# Mutating a nanobody against a Methanoplanus protein

The target is the Pathogenicity locus protein from Methanoplanus sp. FWC-SCC4.

Target sequence: MELTDIPGVGRTIAADLREAGYSSVSDLKGEVPEDIFFKINYLHRGNVHRSFLYVLRSAVYYADNIESRCLDPELLQWWKWMDG

Starting nanobody, numbered sequentially along the chain: QVQLQESGGGLVQAGGSLTLSCAVSGLTFSDASMGWFRQAPGKEREFVAAINSSGDRTYYTDSVKGRFTISRDNAKNTVFLQMNSLKPEDTAVYYCAATFIDVEGGAYLEIAYSYWGQGTQVTVSS

Here is the predicted structure of the unmutated complex.
């Protein structure tokens, strides 16, 4: 499965993920979204907008659960992963 | 450095039309989702319209549906807002905004957008 299959992940975000070592959906499985965000933010010298973290939270959920029939479609919506 | 520059604002009579433009530089425009927001005096800034990077999905706040059309020209790095049947309540400063996330149903949220223009004034007289 391609990274761009993940809701909220377009070509630019997919390229950022690949640069950080995450080339496929399976590479995100079991990851901690905040650690991915920290790594990419460091590579981009702190210029990554916080909405990217919300997308990463939903992307890891997608990667962990895409093979499950219990996938919650609301949790594919990146704005459901805002702080709080 | 990313720059978003709105233009096309002005004074228009109720029932009239305006086209807003937003010229974008310093980013890969064809990868970005674009939005328009507006802020009337004494009110919070509110979502108006958004368009995804390919231009095949658009989003509108209810009060502008059927009157406003968002479009983009990726060759010119420009997003447009065609505003028809203008009403005095459309009077506001209009802001262009950009993001690299696919906004989808979150298109209305200001937090989605990383880059903002300085705004252009639209005044609709009765």
């Amino acid at each position: 499965m391609e990274l761009t299959d993940i809701p909220g992940v377009g070509r630019t975000i997919a390229a950022d993920l690949r640069e950080a070592g995450y080339s496929s959906v399976s590479d995100l499985k079991g990851e901690v979204p905040e650690d991915i965000f920290f790594k990419i933010n460091y590579l981009h010298r702190g210029n990554v907008h916080r909405s990217f973290l919300y997308v990463l939270r939903s992307a890891v959920y997608y990667a962990d659960n895409i093979e499950s029939r219990c996938l919650d479609p609301e949790l594919l919506q990146w704005w459901k992963w805002m702080d709080g | 450095q990313v720059q978003l520059q709105e233009s096309g604002g002005g004074l228009v009579q109720a029932g009239g039309s305006l086209t807003l433009s937003c010229a974008v530089s310093g980013l890969t425009f064809s990868d970005a989702s674009m939005g328009w927001f507006r802020q009337a005096p004494g009110k919070e800034r509110e979502f108006v319209a958004a368009i995804n990077s390919s231009g095949d999905r658009t989003y509108y706040t209810d009060s502008v549906k059927g009157r406003f059309t968002i479009s983009r020209d990726n060759a010119k790095n420009t997003v447009f807002l065609q505003m028809n049947s203008l009403k005095p309540e459309d009077t506001a400063v209009y802001y262009c905004a950009a993001t690299f996330i696919d906004v989808e149903g979150g298109a209305y949220l200001e937090i989605a957008y990383s880059y903002w223009g300085q705004g252009t004034q639209v005044t609709v007289s009765s």

All the structures and binding effects described here are computed predictions, not measurements.

Design 1. Does mutating Ser114 to Ala, in the nanobody's CDR3 loop, make a stronger or a weaker binder? Prediction: stronger. Both side chains rest against target His49, and binder Ile111 gains a contact with target Tyr54. The serine hydroxyl seems dispensable here, and a methyl group may suit the histidine ring better. This design becomes the current lead.

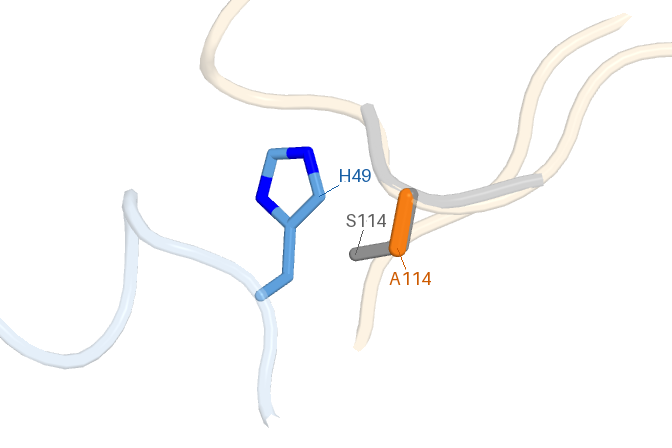
Ser114 to Ala beside target His49, with the old side chain in gray, the new one in orange and the target in blue. Dashes in these pictures mark polar contacts in a single prediction; the text goes by what most predictions agree on, which may be fewer bonds.

Design 2. With Asp31 to Ser in CDR1 and Glu104 to Phe in CDR3, is binding tighter or looser than in the current lead? Prediction: much looser. Asp31 lies against target Arg11 and hydrogen-bonds to Thr12, whereas serine only grazes them. Phe104 keeps a contact with target Trp79 and adds Pro7, but loses glutamate's hydrogen bond to the Gly8 backbone. The added packing apparently cannot replace the polar contacts.

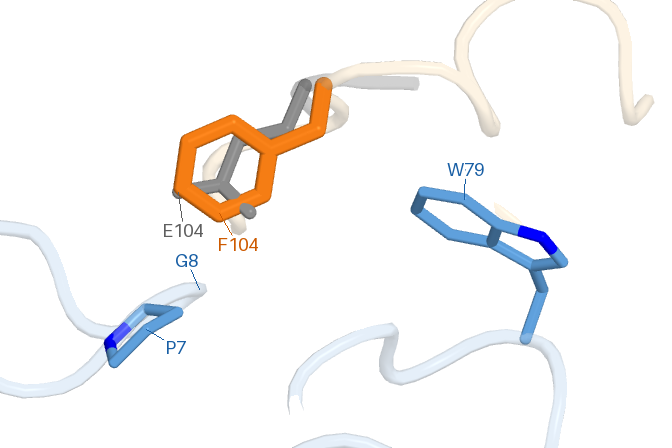
Glu104 to Phe, with target Pro7, Gly8 and Trp79.

Design 3. Are the CDR3 mutations Asp102 to Thr, Glu104 to Trp, Gly105 to Tyr and Leu109 to Ile positive, negative or null for affinity? Prediction: strongly negative, most likely. In the lead, Asp102 and Glu104 hydrogen-bond to target Gly8, Gly105 brushes Trp79, and Leu109 sits against Trp79 and Met82. The variant has no reliable binding pose, so crowding by the new rings is only a guess.

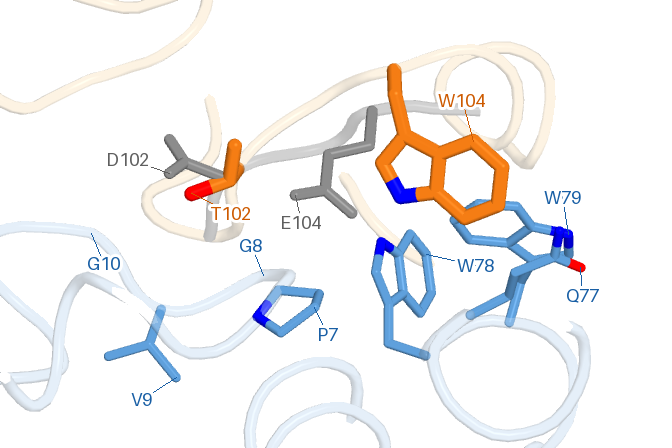
Glu104 to Trp and Asp102 to Thr, overlaid on the lead's pose near target Pro7, Gly8, Trp78 and Trp79.

Design 4. Is combining Asp102 to Gln, Glu104 to Asn, Gly106 to Glu and Ala112 to Tyr in CDR3 harmful or helpful to the complex? Prediction: very harmful. The lead's Gly106 skims target Trp78 and Trp79, and its Ala112 nestles against Trp78. Larger residues may not fit there, and the mutations at 102 and 104 could disturb the bonds to target Gly8. The new contacts are too uncertain to tell.

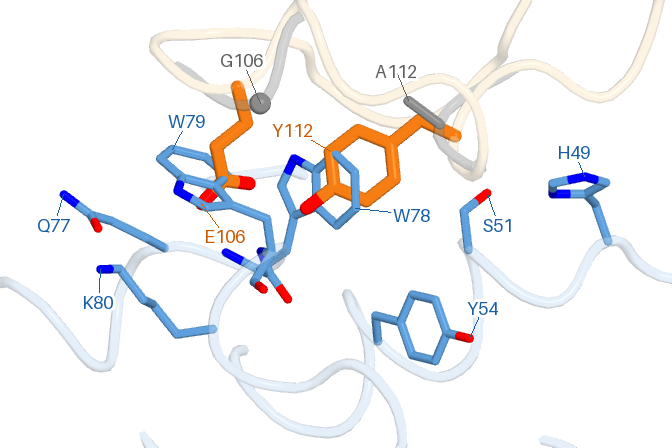
Ala112 to Tyr and Gly106 to Glu, overlaid on the lead's pose near target His49, Trp78 and Trp79.

Design 5. Do Ser53 to Trp in CDR2 and Phe100 to Asp in CDR3 favor binding or disfavor it? Prediction: they favor it. Ser53 has no stable partner, but tryptophan reaches target Arg11, whose side chain suits an aromatic ring. Asp100 keeps phenylalanine's contact with target Thr12, and its charge may complement the neighboring arginine. Hydrogen bonds from binder Asp31 to target Thr12 and binder Asp102 to target Trp78 are lost. Either mutation could drive the gain, and both join Ala114 in the current lead.

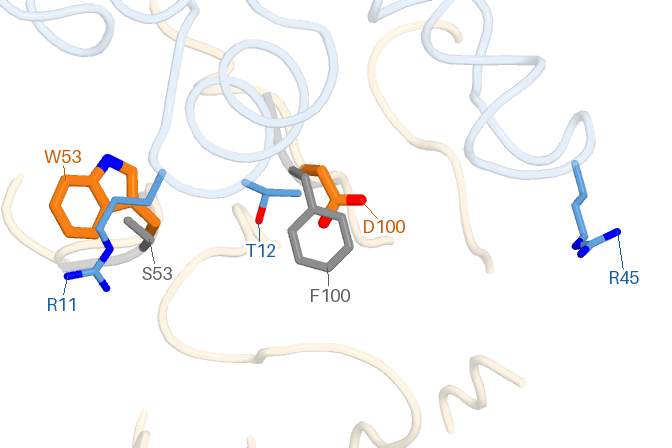
Phe100 to Asp and Ser53 to Trp, with target Arg11, Thr12 and Arg45.

Design 6. Which better describes a design with Leu109 to Asn and Tyr113 to His in CDR3: stronger than the current lead, or weaker? Prediction: far weaker. Leu109 covers target Trp79 and Met82, while Tyr113 only just reaches His49. No dependable pose emerges, but polar asparagine is plausibly a poor match for the greasy surface under leucine.

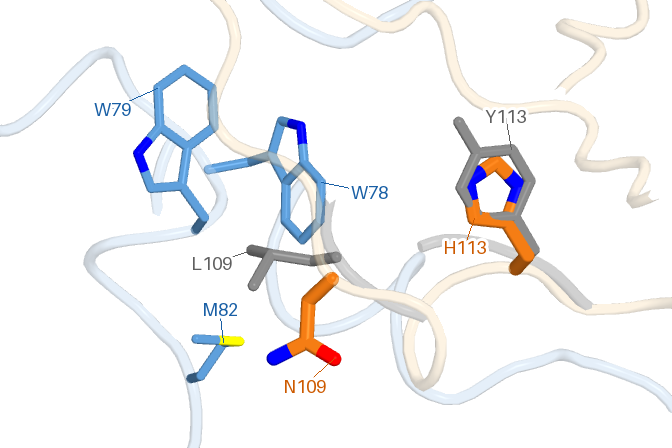
Leu109 to Asn and Tyr113 to His, overlaid on the lead's pose with target Trp78, Trp79 and Met82.

Design 7. Do Val103 to Ile, Leu109 to Met, Ile111 to Val and Ala112 to Val, all in CDR3, give a tighter or a looser binder? Prediction: much looser. The original residues gather around target Trp78, Trp79 and Met82, with a backbone hydrogen bond from binder Val103 to Trp78. The variant cannot be placed with confidence. Every replacement is still hydrophobic, which suggests that shape matters at this patch too.

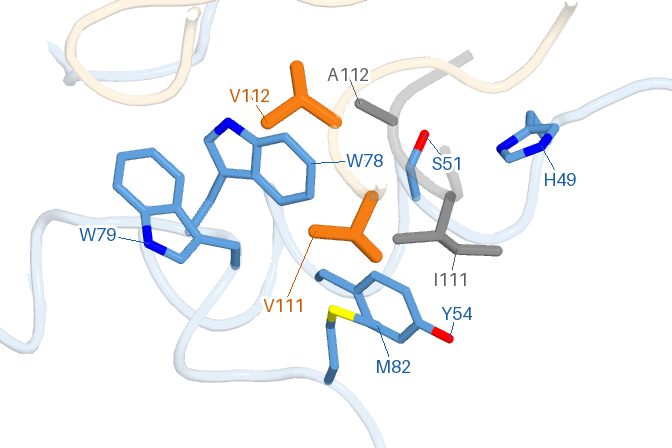
Ile111 to Val and Ala112 to Val, with target His49, Tyr54, Trp78 and Met82.

Design 8. How do Trp53 to Tyr, Asp102 to Thr, Gly106 to Trp and Ala114 to His rate for affinity: positive, negative or null? Prediction: sharply negative, most likely. In the lead, Trp53, Asp102 and Ala114 meet target Arg11, Gly8 and His49 respectively, and Gly106 passes close to Trp78 and Trp79. With changes so widespread and no trustworthy pose, no single mutation can be blamed.

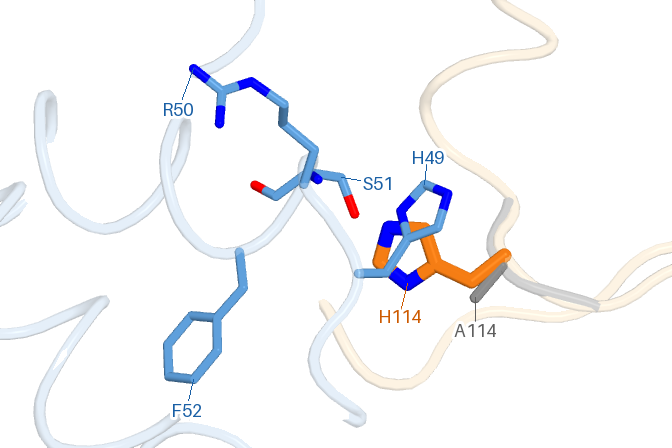
Ala114 to His, overlaid on the lead's pose near target His49, Arg50, Ser51 and Phe52.

Design 9. Do Gly106 to Tyr and Tyr108 to Met in CDR3 help or harm the complex? Prediction: they harm it badly. Both original residues touch target Trp79 only lightly, and the variant's pose is uncertain, so contacts do not explain the loss. Glycine allows backbone turns that other residues resist, and the loop may need that freedom.

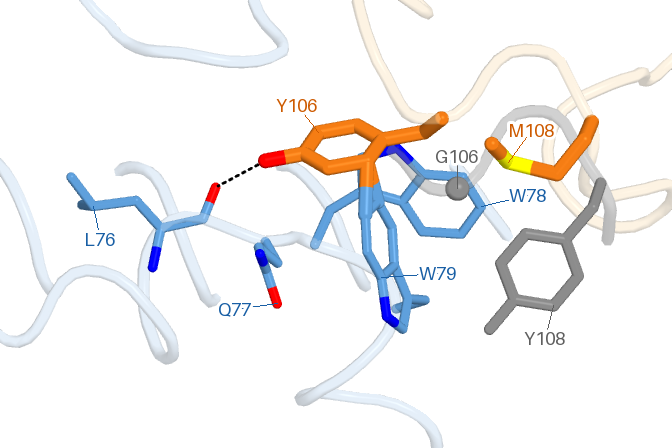
Gly106 to Tyr and Tyr108 to Met, with target Leu76, Gln77, Trp78 and Trp79.

Design 10. Is binding favored or disfavored by Trp53 to Asp with Tyr113 to Thr? Prediction: heavily disfavored. The mutations remove the ring lying against target Arg11 and the ring at the edge of target His49. Aspartate could in principle pair with the arginine, but there is no convincing pose to show that it does.

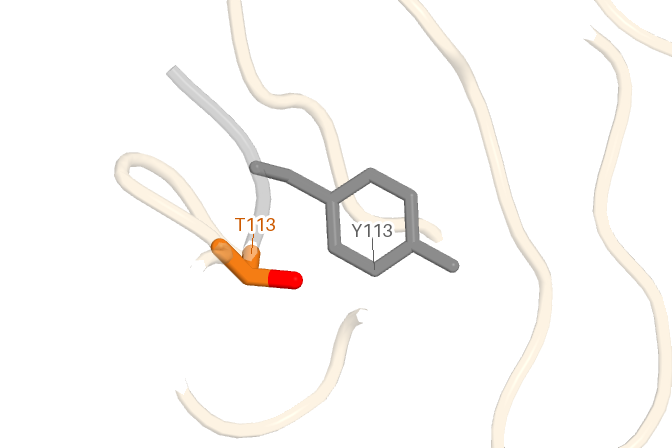
Tyr113 to Thr on the binder, with no target residue near enough to be drawn.

Design 11. Is the nanobody a stronger or a weaker binder with Leu109 to Ile and Tyr113 to Gln? Prediction: far weaker. Its position on the target is unresolved. Isoleucine branches closer to the backbone than leucine and may fit target Trp79 and Met82 less well. Alternatively, Tyr113 may support the loop, despite its faint contact with target His49.

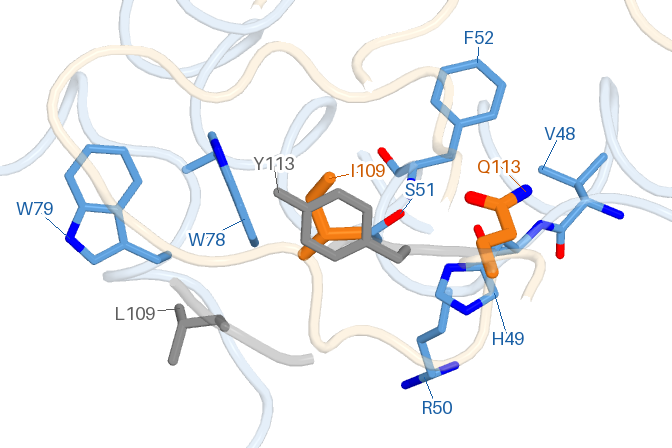
Leu109 to Ile and Tyr113 to Gln, overlaid on the lead's pose near target His49, Ser51, Trp78 and Trp79.

Design 12. Relative to the current lead, does Asp31 to Trp tighten or loosen binding? Prediction: neither; affinity is about the same. Aspartate contacts target Arg11 and forms a salt bridge with it. Tryptophan gives up that bridge but lies against both Arg11 and Thr12, so broader packing seems to offset the lost charge pair. The lead keeps Asp31.

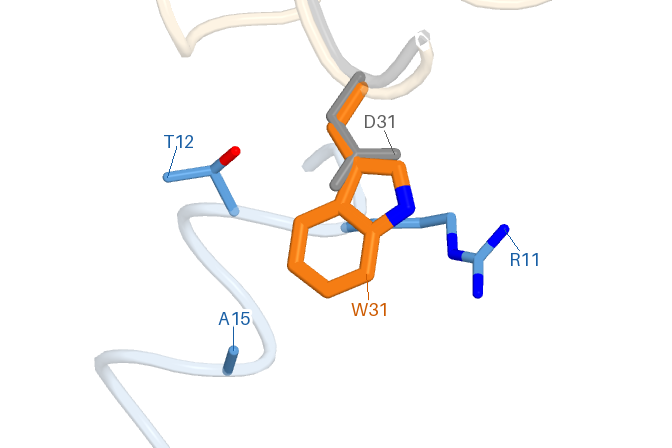
Asp31 to Trp, with target Arg11, Thr12 and Ala15.

Design 13. Is Ala114 to His, on its own, positive, negative or null for affinity? Prediction: strongly negative, most likely. Histidine keeps the contact with target His49 and adds a hydrogen bond to target Ser51, but binder Ile101 loses its contact with that serine. The larger side chain may unsettle its surroundings, costing more than the new bond returns.

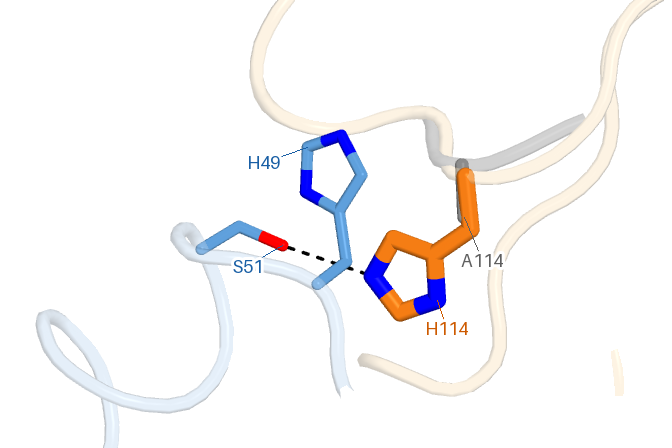
Ala114 to His, with target His49 and Ser51.

Design 14. Taken together, are Asp31 to Trp, Asn52 to Asp, Tyr108 to Glu and Ile111 to Glu harmful or helpful? Prediction: helpful. Trp31 again trades the salt bridge for packing against target Arg11 and Thr12. Glu111 settles against target Met82, where isoleucine makes only glancing contacts. Position 52 in CDR2 has no steady partner before or after, and position 108 loses its light touch on target Trp79.

Contacts also shift elsewhere. Binder Ile101 exchanges target Ile13 for Gly8, binder Gly105 replaces Val103 in hydrogen-bonding to target Trp78, and binder Leu109 gains contact with that tryptophan. Binder Trp53 leaves target Arg11. Since Trp31 alone is neutral, the gain probably involves the other mutations, perhaps through this reseating of CDR3. All four pass into the current lead.

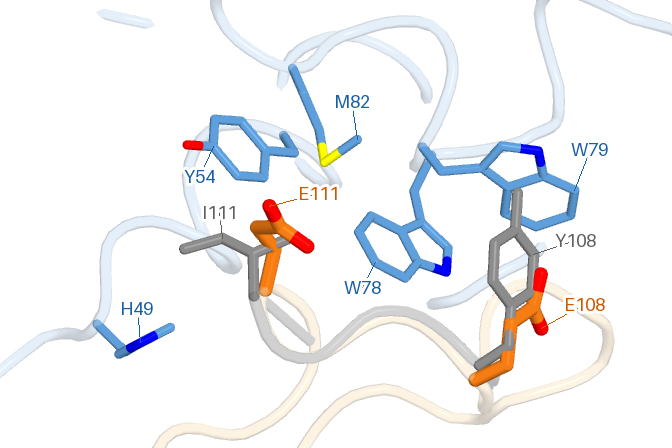
Ile111 to Glu and Tyr108 to Glu, with target His49, Tyr54, Trp78, Trp79 and Met82.

Design 15. Does pairing Ala112 to Val with Ala114 to Tyr favor or disfavor binding? Prediction: it strongly disfavors it. The alanines sit against target Trp78 and His49 respectively. No reliable pose is available for their replacements, but extra bulk could hold this stretch of CDR3 away from the target.

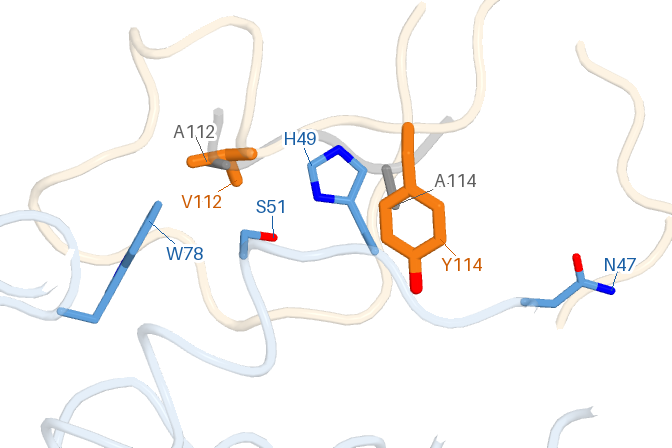
Ala114 to Tyr and Ala112 to Val, with target Asn47, His49, Ser51 and Trp78.

Design 16. Do Trp31 to Asp, Trp53 to Ser, Glu111 to Ile and Ala114 to Ser make a stronger or a weaker binder than the current lead? Prediction: a much weaker one. These returns to the starting residues remove side chains that contact target Arg11, Thr12, Met82 and His49, and the pose becomes uncertain. The retained Asp52, Asp100 and Glu108 apparently cannot sustain the gains by themselves.

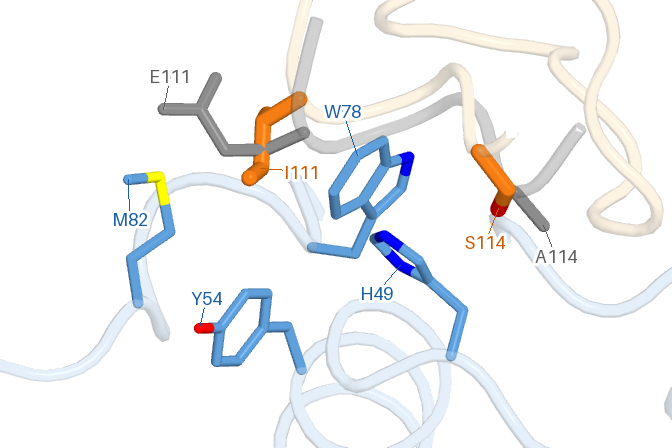
Glu111 to Ile and Ala114 to Ser, with target His49, Tyr54, Trp78 and Met82.

The best overall is design 14, which has a confidently modelled interface and is predicted to bind far better than the start. It carries Asp31 to Trp, Asn52 to Asp, Ser53 to Trp, Phe100 to Asp, Tyr108 to Glu, Ile111 to Glu and Ser114 to Ala.

Final sequence: QVQLQESGGGLVQAGGSLTLSCAVSGLTFSWASMGWFRQAPGKEREFVAAIDWSGDRTYYTDSVKGRFTISRDNAKNTVFLQMNSLKPEDTAVYYCAATDIDVEGGAELEEAYAYWGQGTQVTVSS

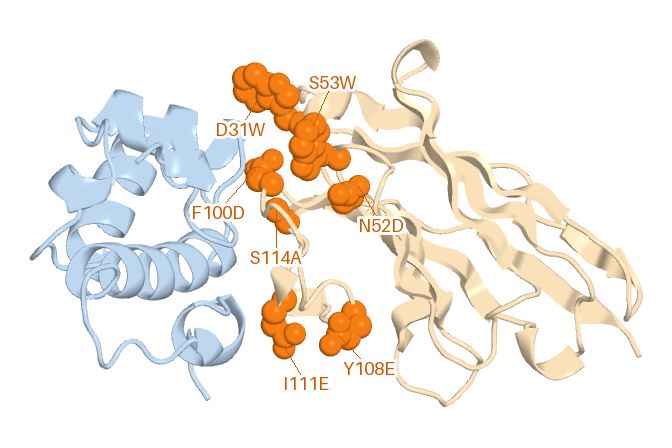
The whole final complex, with the target in pale blue, the binder in pale orange and side chains that differ from the start as orange spheres.

So what does this target want? The predictions favor a CDR3 fitted closely around target Trp78, with hydrophobic Ile101, Leu109 and Ala112 against it and a backbone hydrogen bond from Gly105. Binder Asp102 and Tyr113 add backbone hydrogen bonds to target Gly8 and His49. At binder position 114, also against His49, alanine is the only residue shown to help on its own.

Near target Arg11 and Thr12, binder position 31 accepts either aspartate or tryptophan. Trp53 and the acidic residues at 52, 100, 108 and 111 belong to favored combinations, with Asp100 contacting target Thr12 and Glu111 contacting Met82, but their individual contributions are unknown.

The predictions argue against adding bulk at binder positions 105, 106, 112 and 114, and against replacing Asp102, Glu104, Leu109 or Tyr113. Apart from histidine at 114, these warnings come from combined mutations. Together they favor keeping the small residues small and preserving the loop's shape, even where a larger side chain offers a new contact.